# Side chains at the interface of a minibinder and a phage tail assembly protein

The target was a phage tail assembly protein from Enterobacteriaceae.

Target sequence: MEKTNENTITLNTPIKRGEQVITEITLLKPTAGTLRGVGLAAVANSDVDALIKVLPRMTIPALTPQECAAMELPDIVELAGKVIGFLSPNSAA

Starting binder sequence: SNYSDEELLERLRELAERIKNGDYTKEEFEEMIEITAEIVRTGGKRDAERALRIYQDAAREIVKRMQ

Modelled complex:
């Protein structure tokens, strides 16, 4: 089947790490430990402080807190949305 | 092929309503995210704020039900 990376987003603003340019981020399913100390309501509000705590532990490549804090809003929305989506049990389709 | 922000907002609103009602698929939730991000990326600031608010209201409902 065609491989679609539904847990992968394409960054609107690529992240540069020296010579590397990161254009796609893949999210891993978070565990309870990944979310510990993070208010899920804050994640839903795209709160950078919450995202800085959770995204480095569930992204490939793992984002740094500095990268999260500098990320453009469309990318924040995509990533925060994916985090929330993992918590939703609705997969009836 | 080029939807106006208004058309994208209408689709976003429909998806958000389904999500808040708990009657949605994973694909519909992902579409909501993608549309929100697209409006924020390509739309005017006003439409981006509207899109973000619609998305956040739906996402907060999911979180509320999880707690």
């Amino acid at each position: 089947m065609e491989k679609t990376n539904e847990n992968t987003i394409t960054l609107n603003t690529p992240i540069k790490r020296g010579e590397q340019v990161i254009t796609e981020i893949t999210l891993l399913k978070p565990t309870a430990g990944t979310l510990r100390g993070v208010g899920l309501a804050a994640v839903a509000n795209s709160d950078v402080d919450a995202l800085i705590k959770v995204l480095p532990r569930m992204t490939i490549p793992a984002l740094t807190p500095q990268e999260c804090a500098a990320m453009e809003l469309p990318d924040i929305v995509e990533l925060a949305g994916k985090v929330i989506g993992f918590l939703s049990p609705n997969s009836a389709a | 092929s080029n939807y106006s922000d208004e058309e994208l907002l209408e689709r976003l609103r429909e998806l958000a309503e389904r999500i808040k009602n708990g009657d949605y698929t994973k694909e519909e939730f992902e579409e909501m995210i993608e549309i929100t991000a697209e409006i924020v990326r390509t739309g005017g600031k006003r439409d981006a704020e509207r899109a973000l608010r619609i998305y956040q209201d739906a996402a907060r409902e999911i979180v509320k039900r999880m707690q």

All structures and effects on binding described here were computed predictions, presumably reasonable estimates, and none was measured.

## The binding faces of the second and third helices

The first variant changed the binder's alanine 37 to glycine and alanine 59 to lysine. Ala37, in the second helix, had rested on target Glu78, and Ala59, in the third, on target Ala44. Against the starting sequence, the pair was predicted to give a far poorer binder and was dropped. No reliable bound arrangement emerged. Glycine may have loosened its helix, or lysine may have brought a charge into a nonpolar site.

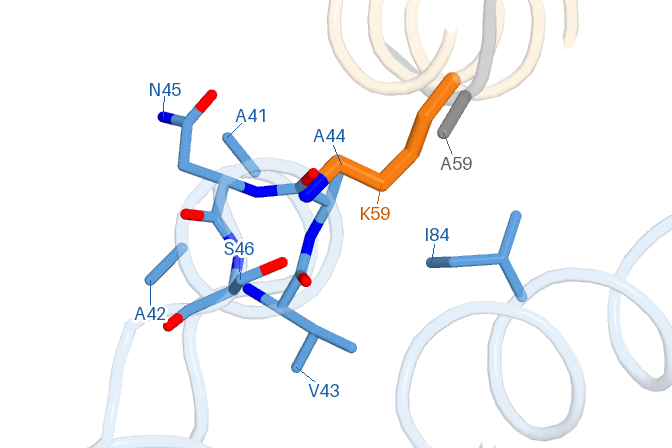
Alanine 59 to lysine, overlaid on the earlier pose, with the old side chain gray, the new one orange, and target residues including Ala44 and Ile84 blue. Dashes in these pictures mark polar contacts in a single prediction; the description keeps to bonds found in a majority of the models.

The next variant changed lysine 26 to histidine and arginine 60 to threonine. Lys26 had formed a salt bridge with target Glu6, and Arg60 a hydrogen bond with target Asn45. The prediction was a probable improvement, and this became the parent sequence, the base for further mutations. His26 lay against target Ser91, while Thr60 only grazed target Ala44 and Asn45. With both polar interactions gone, the contacts did not explain the gain.

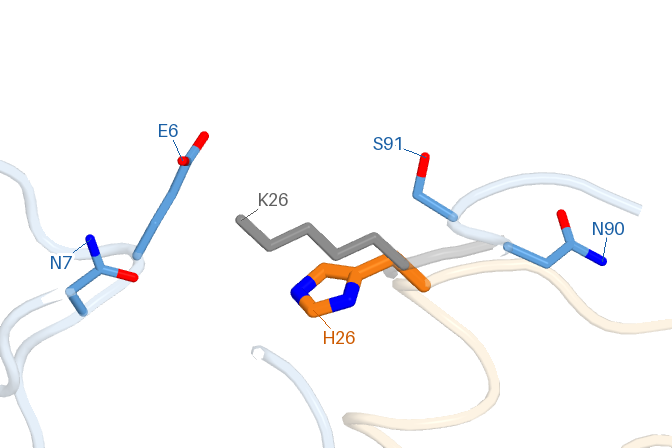
Lysine 26 to histidine, with target Glu6, Asn7, Asn90 and Ser91.

In the second helix, alanine 37 to valine was paired with valine 40 to leucine. Ala37 had touched target Glu78, and Val40 target Leu73 and Pro74. Under these mutations, predicted binding was better, and both were kept. Val37 added a contact with target Pro74, and the binder's Leu40 added one with target Val77, which also gained binder Tyr55 as a partner and lost binder Thr36. The larger side chains probably covered this nonpolar patch more fully, though neither could be credited alone.

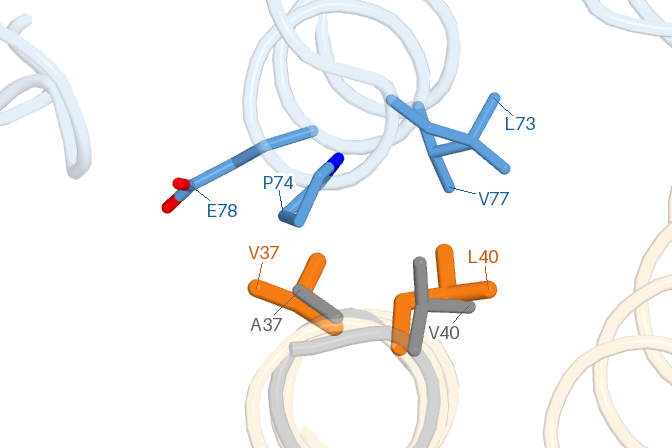
Valine 40 to leucine and alanine 37 to valine, with target Leu73, Pro74, Val77 and Glu78.

In the third helix, tyrosine 55 to threonine came with isoleucine 62 to tyrosine. Tyr55 had leaned on target Val77, and Ile62 on target Ile84 and Ser88. The binder was now predicted to bind far less readily, so the parent sequence stood. The variant could not be placed on the target with confidence. Removing one ring may have left a hollow, while adding another may have crowded a snug site.

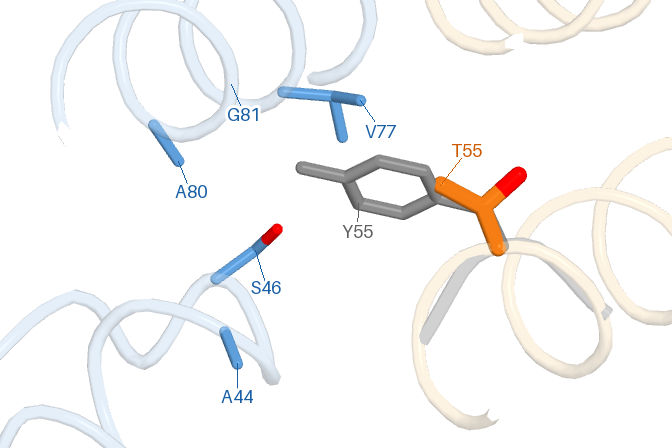
Tyrosine 55 to threonine, overlaid on the earlier pose, with target residues including Val77, Ala80 and Gly81.

Another variant changed tyrosine 24 to phenylalanine and threonine 60 to valine. Tyr24, in a loop, had hydrogen-bonded to target Ser88 and touched Asn90, while Thr60 had brushed target Ala44 and Asn45. Binding was expected to be on par with that of the parent sequence, which was retained. Phe24 met Ser88 without the hydrogen bond, and Val60 remained at the fringe. Binder His26 gained contact with target Gly85, while binder Val37 lost target Pro74. Neither hydroxyl group seemed to contribute much.

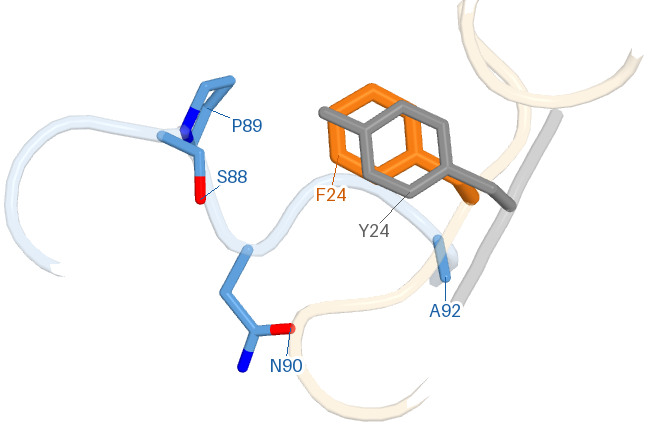
Tyrosine 24 to phenylalanine, with target Ser88, Pro89, Asn90 and Ala92.

## Around target Ala44 and Asn45

Valine 37 to asparagine was combined with glutamine 56 to arginine. Val37 had covered target Pro74 and Glu78, and Gln56 had lain against target Asn45, hydrogen-bonding to its backbone. Relative to the parent sequence, the result was predicted to be a much poorer binder and was discarded. It had no dependable pose. Asparagine may have been too polar for its site, or arginine a poor fit beside Asn45.

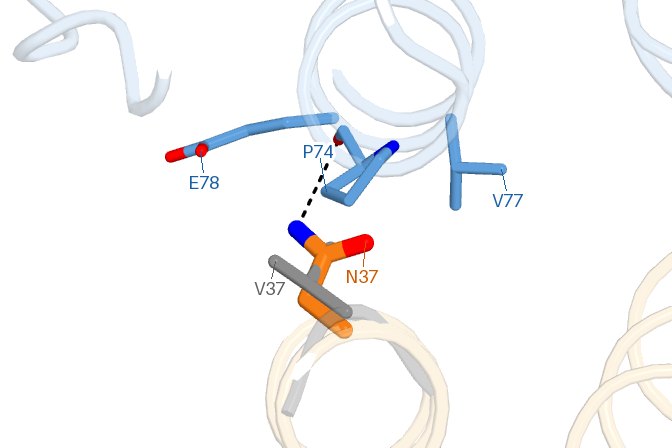
Valine 37 to asparagine, with target Pro74, Val77 and Glu78.

A single mutation, glutamine 56 to methionine, replaced the same side chain that bonded to the backbone of target Asn45. The prediction was a probable impairment, and glutamine stayed. Met56 still touched Asn45 but made no hydrogen bond. Elsewhere, binder Glu30 settled against target Lys82, and binder Val37 lost target Pro74. Because methionine resembles glutamine in size but lacks its amide, the missing bond was the likely cost.

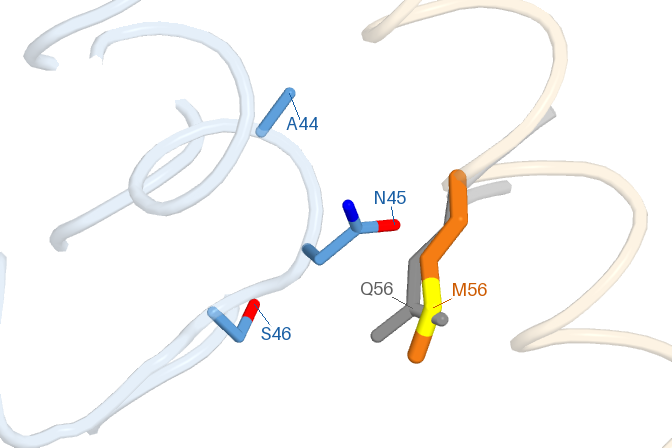
Glutamine 56 to methionine, with target Ala44, Asn45 and Ser46.

One helical turn along came alanine 59 to leucine. Ala59 had reached only target Ala44. With this mutation, modelled binding was far better, and the variant became the parent sequence. Leu59 spanned target Ala44, Gly81 and Ile84. Target Val77 also gained a contact from binder Leu52 and a hydrogen bond to its backbone from binder Tyr55, although binder Val37 lost target Pro74. Leucine probably filled a nonpolar hollow between two target helices, where Gly81, having no side chain, left room. Such a site would also have suited the earlier lysine poorly.

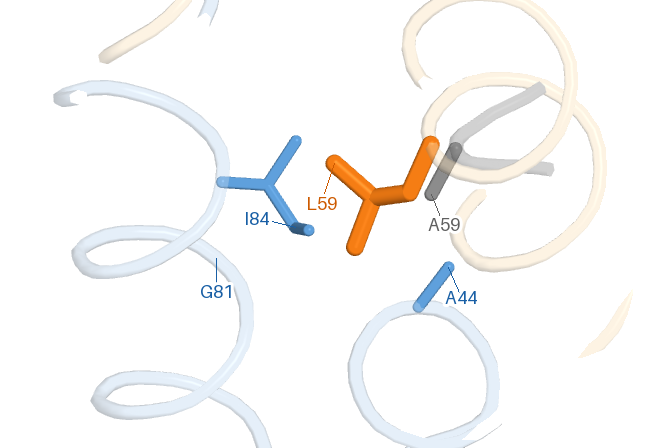
Alanine 59 to leucine, with target Ala44, Gly81 and Ile84.

## The rim and the centre of the interface

Tyrosine 24 to phenylalanine was then made alone. In this parent sequence, Tyr24 had only skimmed the target loop from Ser88 to Ser91. The binder was predicted to bind much as before, and tyrosine remained. Phe24 rested on target Asn90, again suggesting that the hydroxyl mattered little.

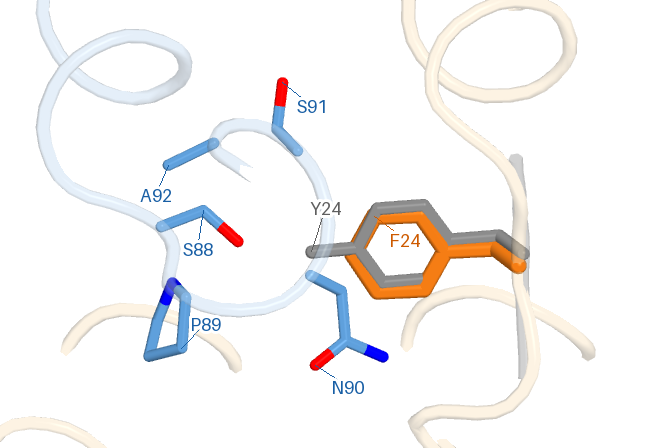
Tyrosine 24 to phenylalanine, with target residues Ser88 through Ala92.

The mutation glutamate 27 to alanine altered a second-helix residue that had no consistent contact with the target. For this variant, expected binding was level with that of the parent sequence, which was kept. Ala27 found no lasting partner either, so the lost charge presumably lay outside the interface.

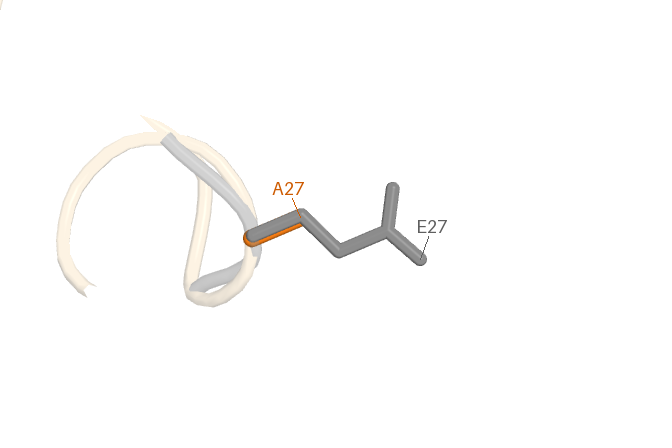
Glutamate 27 to alanine, with no target residue near enough to be drawn.

Leucine 59 to proline replaced the side chain lying across target Ala44, Gly81 and Ile84. Compared with the parent sequence, this was predicted to make a far poorer binder, and leucine was retained. No trustworthy complex was obtained. Proline lacks the backbone amide hydrogen that a helix uses, so it probably distorted the third helix as well as giving up leucine's reach.

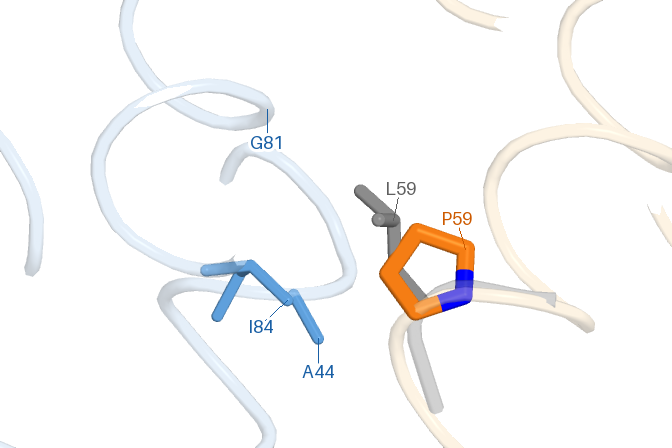
Leucine 59 to proline, with target Ala44, Gly81 and Ile84.

Next came glutamate 30 to glutamine, at a residue that had formed a salt bridge with target Lys82. The prediction was a probable wash, and the parent sequence stood. Gln30 hydrogen-bonded to Lys82, which binder Ile33 now touched too. A neutral polar partner apparently served about as well as a charged one.

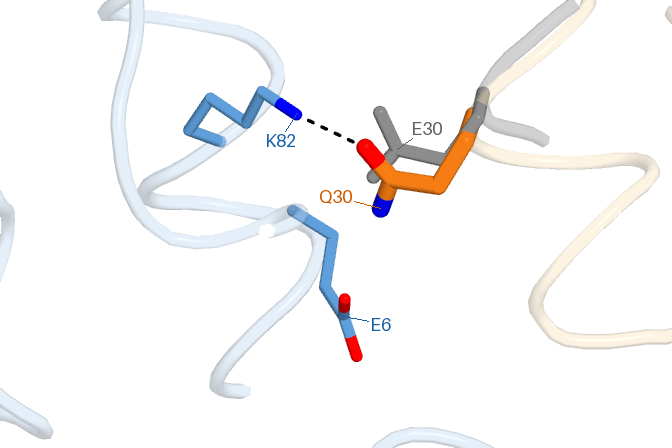
Glutamate 30 to glutamine, with target Glu6 and Lys82.

## The ends of the binding helices

Leucine 52 to valine shortened a third-helix side chain that had touched target Val77. Under this mutation, computed binding was essentially unaffected, and it was not carried forward. Val52 had no steady partner on the target, while binder Ile33 gained contact with target Lys82. Leucine's contact seemed dispensable, perhaps because the binder's Leu40 and Tyr55 also covered Val77.

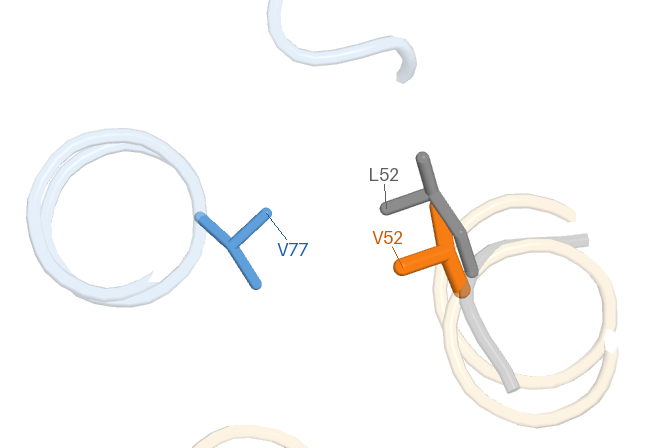
Leucine 52 to valine, with target Val77.

Near the binder's C-terminus, methionine 66 to asparagine changed a residue that had leaned on target Leu87. The binder was now predicted to bind more readily, and this became the parent sequence. Asn66 kept that contact and added a hydrogen bond to the backbone of Leu87, while binder Val63 gained contact with target Ile84. Backbone groups at the end of a helix often lack partners, and the new amide plausibly satisfied one on the target.

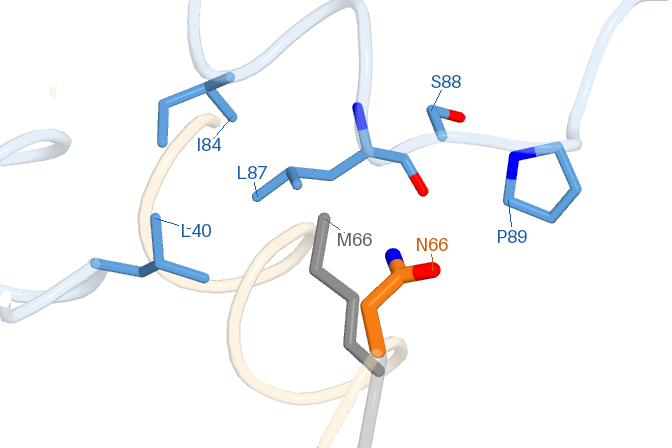
Methionine 66 to asparagine, with target residues including Ile84, Leu87 and Ser88.

Glycine 22 to threonine was paired with leucine 40 to tyrosine. The backbone of loop residue Gly22 had hydrogen-bonded to target Asn90, and binder Leu40 had covered target Leu73, Pro74 and Val77. Binding was expected to be weaker than that of the parent sequence, so neither mutation was kept. Thr22 made no persistent target contact, and Tyr40 retained only Leu73. The loop may have needed glycine's flexibility, or the flat ring may have fitted the patch less well.

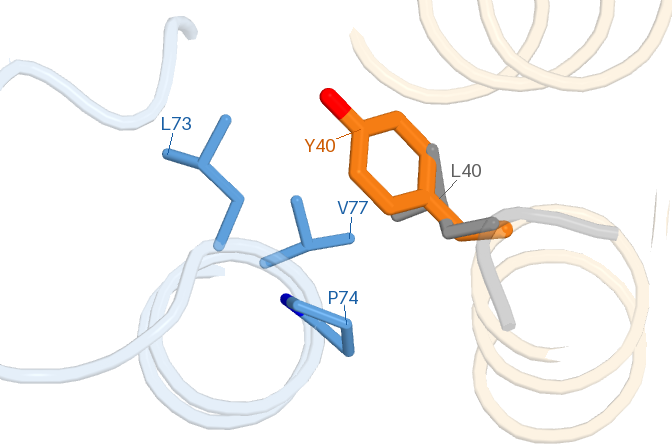
Leucine 40 to tyrosine, with target Leu73, Pro74 and Val77.

Leucine 40 to glutamine was combined with glutamine 56 to asparagine. The leucine had sat on target Leu73, Pro74 and Val77, and Gln56 had bonded to the backbone of target Asn45. Against the parent sequence, the pair was predicted to leave a far poorer binder and was set aside. Its position on the target was uncertain. A polar group on the nonpolar patch, an amide too short to reach Asn45, or both could have been responsible.

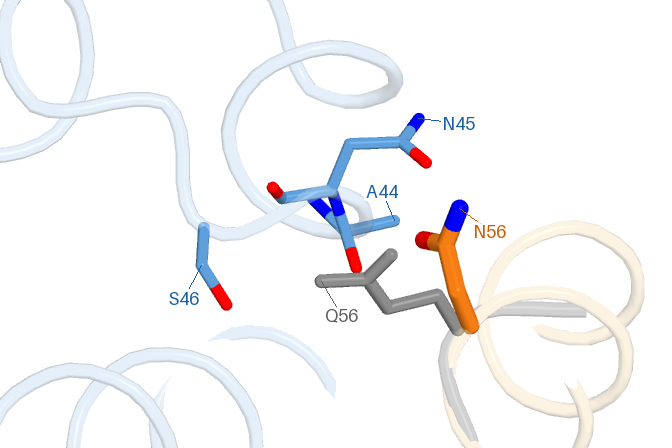
Glutamine 56 to asparagine, overlaid on the earlier pose, with target Ala44, Asn45 and Ser46.

## The interface as a whole

The best design carried His26, Val37, Leu40, Leu59, Thr60 and Asn66, and was predicted to bind far better than the start, in a confidently modelled complex.

Final binder sequence: SNYSDEELLERLRELAERIKNGDYTHEEFEEMIEITVEILRTGGKRDAERALRIYQDALTEIVKRNQ

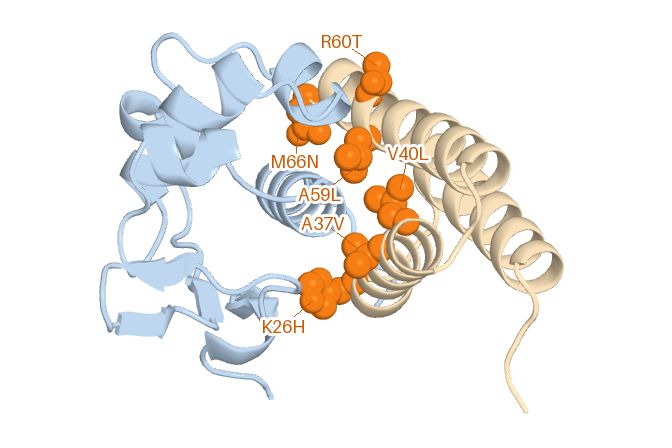
The whole final complex, with the target pale blue, the binder pale orange, and side chains that differ from the start as orange spheres.

The predictions favored medium-sized aliphatic side chains over two target patches. The clearest case was leucine at binder position 59, against target Ala44, Gly81 and Ile84. Valine at 37 and leucine at 40 were favored as a pair, over target Leu73, Pro74, Val77 and Glu78. Binder Tyr55 and Ile62 appeared worth keeping, although they were only changed together. Binder Phe29, Ile33, Arg41 and Val63 also lined the interface but were never varied.

Beside this nonpolar core, the predictions favored amides that reached the target's backbone: binder Gln56 for target Asn45, and binder Asn66 for target Leu87. Binder positions 24, 27, 30, 52 and 60 tolerated the substitutions tried, and the salt bridges from 26 and 30 seemed dispensable.

The predictions argued against proline at binder position 59 and methionine at 56. Less certainly, since these came in pairs, they also argued against a charge at 59, glycine or asparagine at 37, a polar or aromatic residue at 40, arginine or asparagine at 56, and the loss of glycine at 22.